# Nanobody design against a flavin reductase-like protein

The target is a flavin reductase-like domain-containing protein from Bacillota, possibly one domain of it. Its site spans strands, helices and loops, mixing aromatic, polar and charged side chains. All structures and binding outcomes here are computed, not measured.

Target sequence: MNFEEINLKELDFNPFKKVDDWALLTAGTRDEFNMMTVTGVMCGKFFLKPMIQVYAHPDRYTYEFLKDSDYFTVSFFDIPHHPALQVCGKVHGNECDKVAESGLHPIPFENTVIFEEAKMIFVCKKVYHTDVEKENFDSQELFKEYYKDMSTFHTIFLGQIEKALVRNDN

Starting nanobody: QLQLVESGGGLVQAGGSLRLSCTASGSIDLGGWFRQGPGKEREFVAYIRMSDGTTYYADSVKGRFTISRDNAKNTLYLQMNSLKSEDTAVYYCAAAKNTIDGPIFVWGKGTRVTVSS

Here is the predicted structure of the unmutated complex.
């Protein structure tokens, strides 16, 4: 294992730069898992704990794994738009073998899966989820931009960061 | 919907130079080039982030190829110098547009580059 656990307070991590870098959202276990490329995450302190917030629409195959799993991981890469993330961004991941097509190498890690190629990984325990609701938009402009013609909305998943892993390149 | 149109391919002698262009029909967040040589799989060549101009290159082209962009024209460029016969390929423009549900990807139709010795 070429990863070391690090202290979150020692991270050099600016989330506003990282939102442009795409991340890999992974849920499930060594026997059955799925991943999808996301264009951003939110992170910070909530419930007095370090948290990552992700979004997934029920149409994504990874959504089923997020709903059913106690854990998910969020992975960032040295090359922010790593070519493998293009493969993992497909809407119907069950239509192809994302691992084979992306060339990523999965590693079982506790009750989750991580990837050799990742540079930084957050291992998150899912602690809360909520569906986006039309009635909760205070900005009608934002609602119309993303949801005006839709009958189903994203689910927000909140994960408490239990471990941060950084790859050793030595 | 989003469409990419490549241009600039052609025949060139080894050691020569060629500049490819790709124009998008709308704004994009990431632009890039892939290529597919005879009997080979399509391979990554270069990416550029449109917002800040950050670039990434495949090892096989580093120091020889330069990707650039013109955001006002929604256009990508690939400057190819010191061309080798191994660079003979169909070059595909690729773009990604960020959405709340992850990025979507679009490919151009490709432009042929032939490097003769």
């Amino acid at each position: 294992m070429n990863f070391e656990e690090i202290n979150l307070k020692e991270l050099d991590f600016n989330p506003f730069k990282k939102v442009d870098d795409w991340a890999l959202l992974t849920a499930g276990t060594r026997d059955e898992f799925n991943m999808m490329t996301v264009t951003g995450v939110m992170c910070g302190k909530f419930f007095l704990k370090p948290m990552i917030q992700v979004y997934a629409h029920p149409d994504r195959y990874t959504y089923e794994f997020l709903k059913d799993s106690d854990y998910f991981t969020v992975s960032f890469f040295d090359i922010p738009h790593h070519p493998a993330l293009q493969v993992c961004g497909k809407v119907h991941g069950n239509e192809c073998d994302k691992v084979a097509e992306s060339g990523l190498h999965p590693i079982p890690f506790e009750n989750t899966v991580i990837f050799e190629e990742a540079k930084m990984i957050f291992v998150c325990k899912k602690v809360y989820h909520t569906d986006v609701e039309k009635e909760n938009f205070d900005s009608q402009e934002l609602f119309k931009e993303y949801y005006k013609d839709m009958s189903t909305f994203h689910t927000i998943f909140l994960g408490q960061i239990e471990k941060a892993l950084v790859r050793n390149d030595n | 919907q989003l469409q990419l149109v490549e241009s600039g391919g052609g025949l060139v002698q080894a050691g020569g130079s060629l500049r490819l262009s790709c124009t998008a029909s709308g704004s994009i967040d990431l632009g890039g080039w892939f290529r597919q040589g005879p009997g080979k799989e399509r391979e990554f060549v270069a990416y550029i982030r449109m917002s800040d101009g950050t670039t990434y290159y495949a090892d096989s082209v580093k120091g020889r190829f330069t990707i650039s962009r013109d955001n006002a024209k929604n256009t990508l460029y690939l400057q190819m110098n010191s061309l080798k016969s191994e660079d003979t390929a169909v070059y595909y423009c690729a773009a990604a547009k960020n959405t709340i549900d992850g990025p979507i990807f679009v490919w151009g139709k490709g432009t042929r580059v032939t490097v003769s010795s």

Numbering is sequential along each chain, not an antibody scheme. Every swap is in the binder, and each mutant is compared with the template, the best design so far.

## The CDR3 and CDR2 loops

D101E/P103H changes CDR3, where D101 hydrogen-bonds to target R60 and H154, and P103 rests on target W22, T37 and T39. Computed binding goes down sharply. No reliable pose emerges. Histidine may fit the proline's niche poorly, but either swap could be responsible.

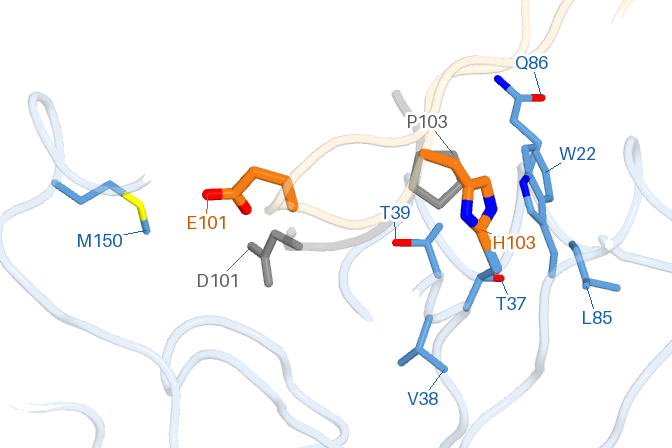
D101E/P103H near target W22, T37 and T39, with old side chains gray, new ones orange and target residues blue. Only one of the repeated predictions is pictured each time, with dashes for its possible hydrogen bonds; the discussion ignores those that don't recur across predictions.

R49H replaces a CDR2 arginine that touches target D20 and forms a salt bridge with target D21. Computed binding holds steady, and the template stays. Histidine keeps only the D20 contact, suggesting that the bridge adds little.

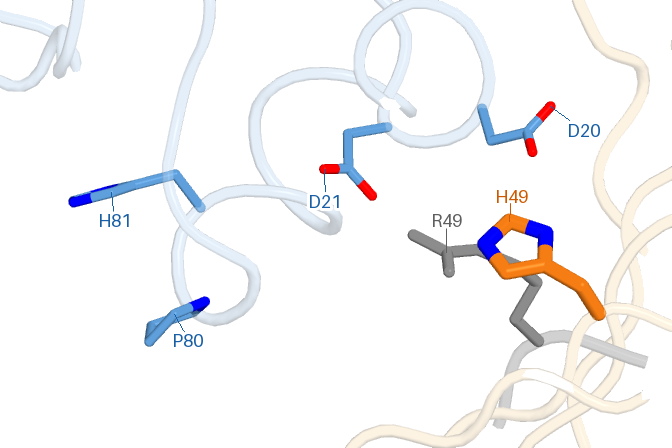
R49H beside target D20 and D21.

S51G removes a CDR2 side chain that just grazes target D20. Computed binding is essentially unchanged, and the swap is dropped. Glycine makes no lasting contact, but there was probably little to lose.

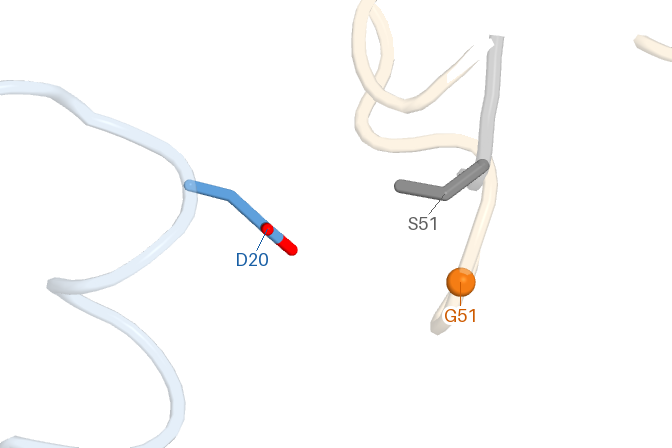
S51G next to target D20.

Y56F takes the hydroxyl off a ring lying against target I79 and P80. Computed binding stays level, so tyrosine remains. Phenylalanine touches the same nonpolar pair, which implies that the ring does the work.

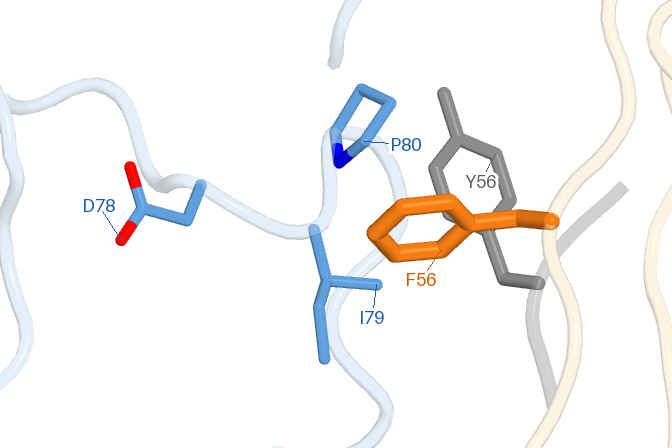
Y56F with target D78, I79 and P80.

N98M/T99W/P103W enlarges three CDR3 residues. N98 hydrogen-bonds to target W22, T99 makes a backbone hydrogen bond with target T39, and P103 touches both. Computed binding goes down steeply. The mutant has no dependable pose, perhaps because so much bulk cannot fit against the target's strands.

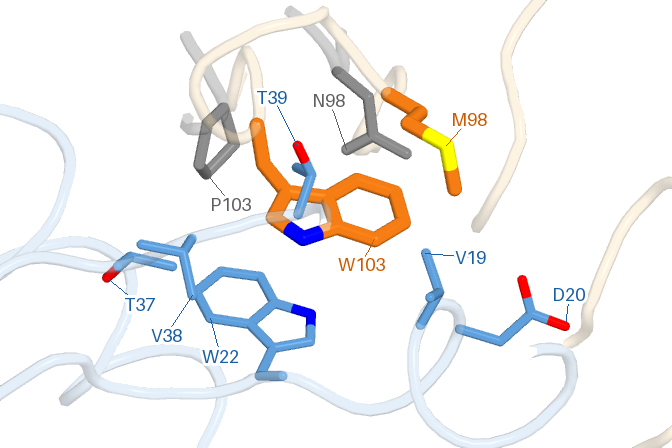
N98M and P103W near target W22, T37 and T39.

## The CDR3 tip and its flanks

L30Q/S51D/I100L alters all three CDRs. L30 contacts target W22 and H81, S51 brushes target D20, and I100 meets target Y146 and H154. Computed binding goes up, and this mutant becomes the template. In a shifted pose, Q30 keeps the W22 contact and hydrogen-bonds to the backbone of target D20, while L100 adds target Y55 and Y147. These gains may outweigh placing binder D51 near the like charge of D20, though no single swap can be credited.

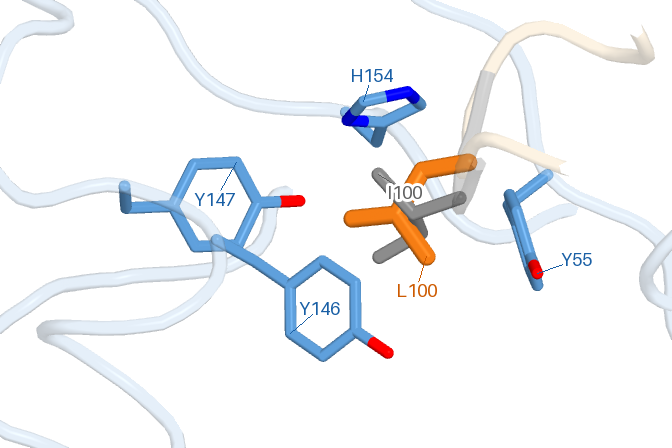
I100L among target Y55, Y146, Y147 and H154.

In Y47V/T54I/D101W, the old Y47 touches target I79, T54 has no stable partner, and D101 hydrogen-bonds to target R60 and H154. Computed binding goes down. The pose moves, and W101 spreads over target H57, Y147, M150 and H154 while keeping the backbone bond to R60. Neither V47 nor I54 holds a contact. The added surface apparently fails to repay losing the tyrosine ring or the aspartate's side-chain bond.

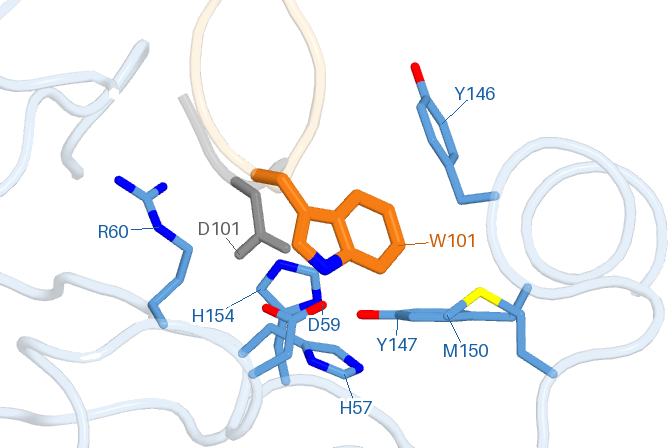
D101W with target H57, R60, Y147, M150 and H154.

R49T/F105S shrinks two residues: R49, paired with target D21, and F105, which leans on target W22. Computed binding goes up, and both swaps join the template. The binder repositions, with T49 on target K18 and S105 on target Q86. Binder D29 gains a salt bridge to K18, binder Y47 hydrogen-bonds to target H82, and binder D51 escapes target D20. The benefit may come from this rearrangement, although binder Q30 and D101 each lose a hydrogen bond.

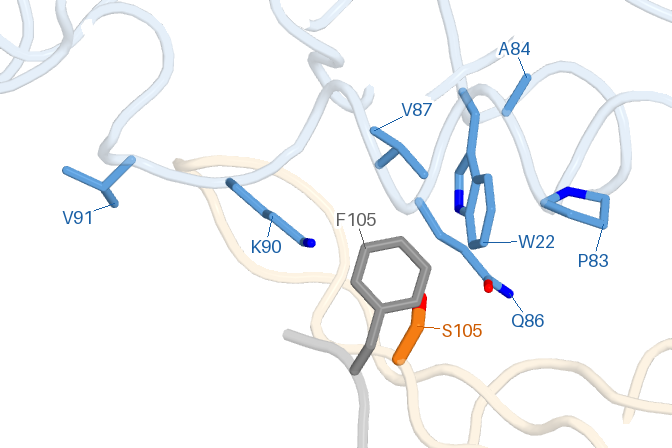
F105S near target W22, P83 and Q86.

S105N lengthens the serine lying against target Q86. Computed binding goes down by a wide margin, even though N105 adds a hydrogen bond to Q86. Elsewhere, binder F44 leaves target I79 and P80, and binder Y47 loses its bond to target H82. Those losses may matter more than the local gain.

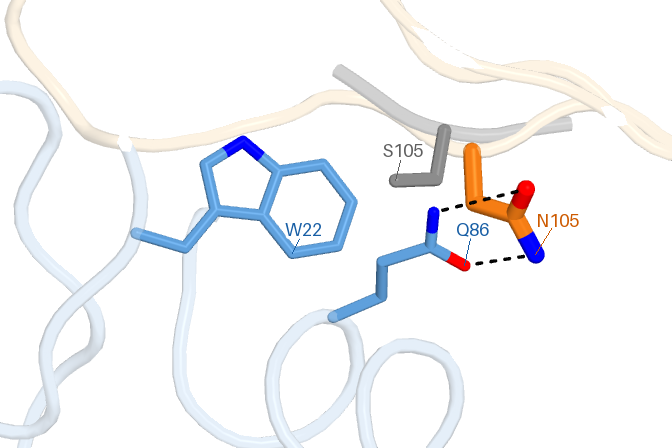
S105N beside target W22 and Q86.

P103I puts a branched side chain in place of the proline seated on target W22, T37 and T39. Computed binding goes down heavily. Isoleucine trades T39 for target Q86 and G89, and the same binder F44 and Y47 contacts disappear. Proline's compact, rigid ring probably sets a loop shape that lets the rest of the binder settle.

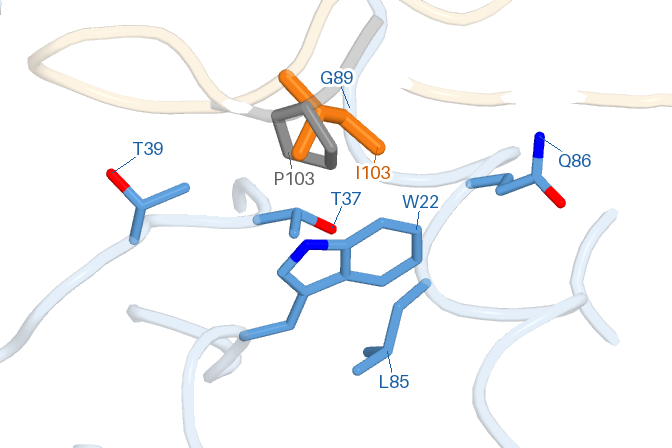
P103I among target W22, T37, T39, Q86 and G89.

## The face toward target K18 and I79

Q30L/T49S/A96R changes Q30 and A96, both against target W22, and T49, against target K18. Computed binding goes down. L30 reaches target K18 and V19, while S49 only skims K18. R96 forms a salt bridge with target D21 and bonds to the K18 backbone, but sits near that lysine's positive charge. Repulsion could contribute, as could the lost hydrogen bond between binder N98 and target W22.

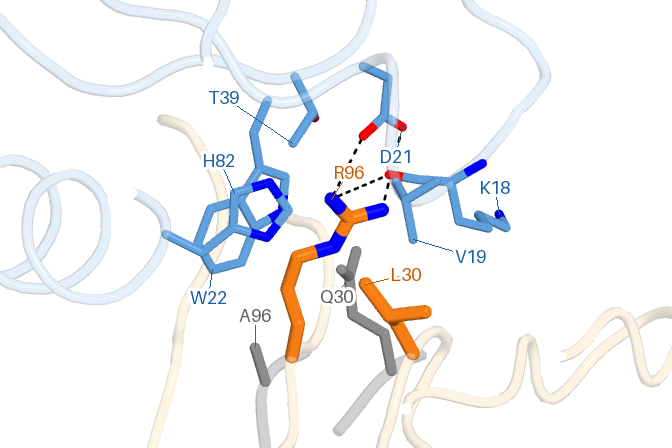
Q30L and A96R near target K18, V19, D21 and W22.

Y47R replaces a ring that lies on target I79 and H82 and hydrogen-bonds to the latter. Computed binding goes down sharply. Arginine still reaches both and adds a bond to the backbone of target D20. However, binder D29 and T49 lose target K18, and binder Y56 loses target V19. A flexible, charged chain seems to support these neighbors less well than the ring.

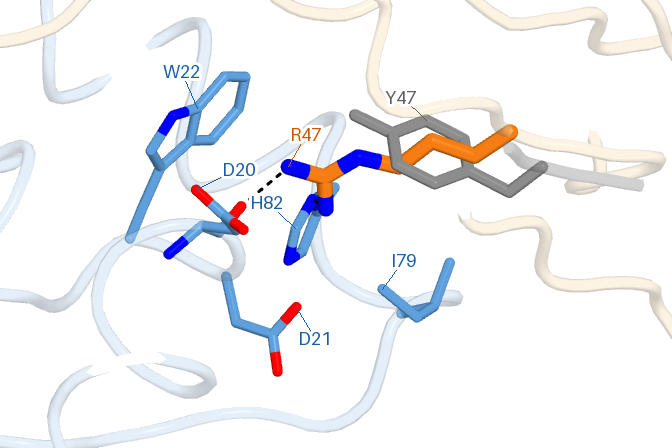
Y47R with target D20, I79 and H82.

T49F introduces an aromatic ring where threonine touches only target K18. Computed binding goes up strongly, making this mutant the template. F49 spans target K18, V19 and I79, probably covering nonpolar surface that threonine cannot reach. Binder D51 takes over the K18 salt bridge from binder D29, and binder Q30 gains a hydrogen bond to target H82.

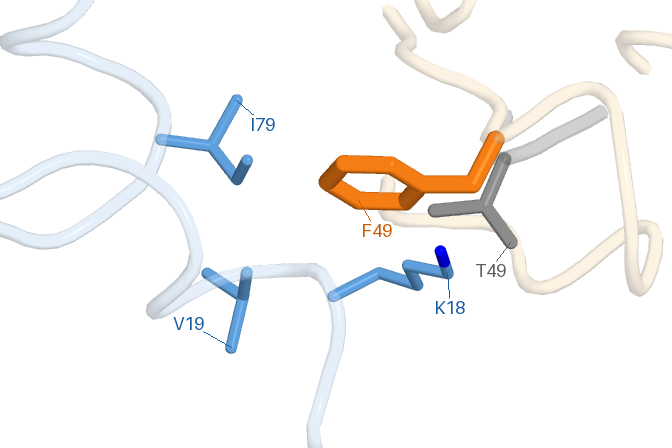
T49F with target K18, V19 and I79.

## Around target W22

N98S shortens an asparagine that hydrogen-bonds to target D21 and W22 and touches target T39. With serine, computed binding goes down. Only the W22 bond survives, suggesting that the amide's reach matters. Binder Y47 also loses its bond to target H82, and binder W107 its packing against target Q86.

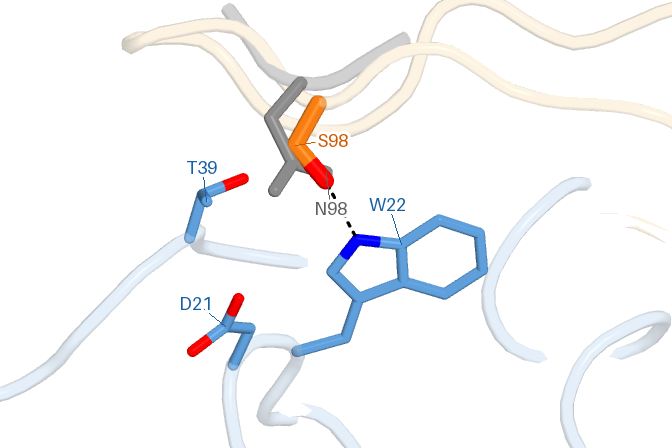
N98S beside target D21, W22 and T39.

Y47N/Y56L/P103L replaces three rings: Y47 on target I79 and H82, Y56 on target V19 and I79, and P103 on target W22 and T37. Computed binding goes down a long way. N47 scarcely reaches the target, L56 moves to target I79 and P80, and L103 adds target T39 and Q86. Binder F49 loses V19 and I79, so a disrupted aromatic cluster is a plausible cause, though the swaps cannot be separated.

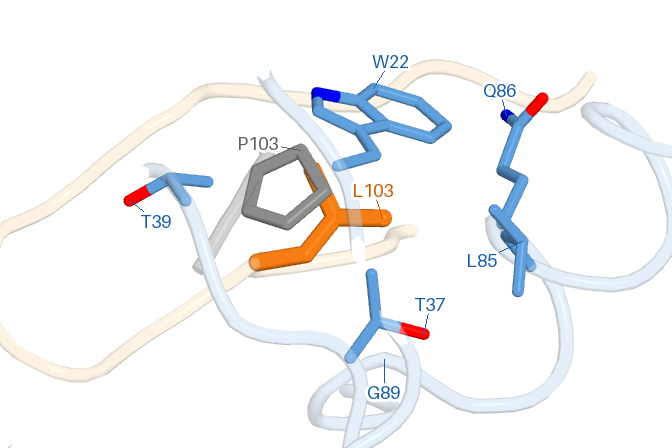
P103L among target W22, T37, T39 and Q86.

## The whole interface

The best design carries L30Q/R49F/S51D/I100L/F105S. Its computed binding is far above that of the starting nanobody, and its interface is predicted with confidence.

Final nanobody: QLQLVESGGGLVQAGGSLRLSCTASGSIDQGGWFRQGPGKEREFVAYIFMDDGTTYYADSVKGRFTISRDNAKNTLYLQMNSLKSEDTAVYYCAAAKNTLDGPISVWGKGTRVTVSS

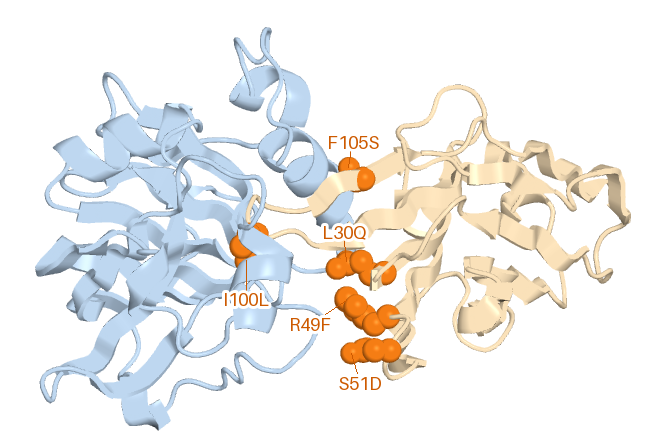
The final complex, with the target pale blue, the binder pale orange and side chains that differ from the start as orange spheres.

The predictions favor aromatic residues at binder positions 47, 49 and 56, covering target K18, V19, I79 and H82. Phenylalanine at 49 is the clearest single gain. Tyrosine suits 47, while the hydroxyl at 56 appears dispensable in the starting pose.

In CDR3, they favor asparagine at 98 for target D21 and W22, proline at 103 against the strands, and serine over asparagine at 105. The best design also places L100 among the target's aromatics, D101 by target R60 and H154, Q30 by target H82 and D51 by target K18, though the evidence for these four comes from combined swaps.

The predictions disfavor larger side chains at 103, removing the ring at 47 and, less certainly, a positive charge at 96. A new hydrogen bond or salt bridge is not enough to raise computed binding in several mutants that give up contacts elsewhere, so each swap is best judged across the whole interface.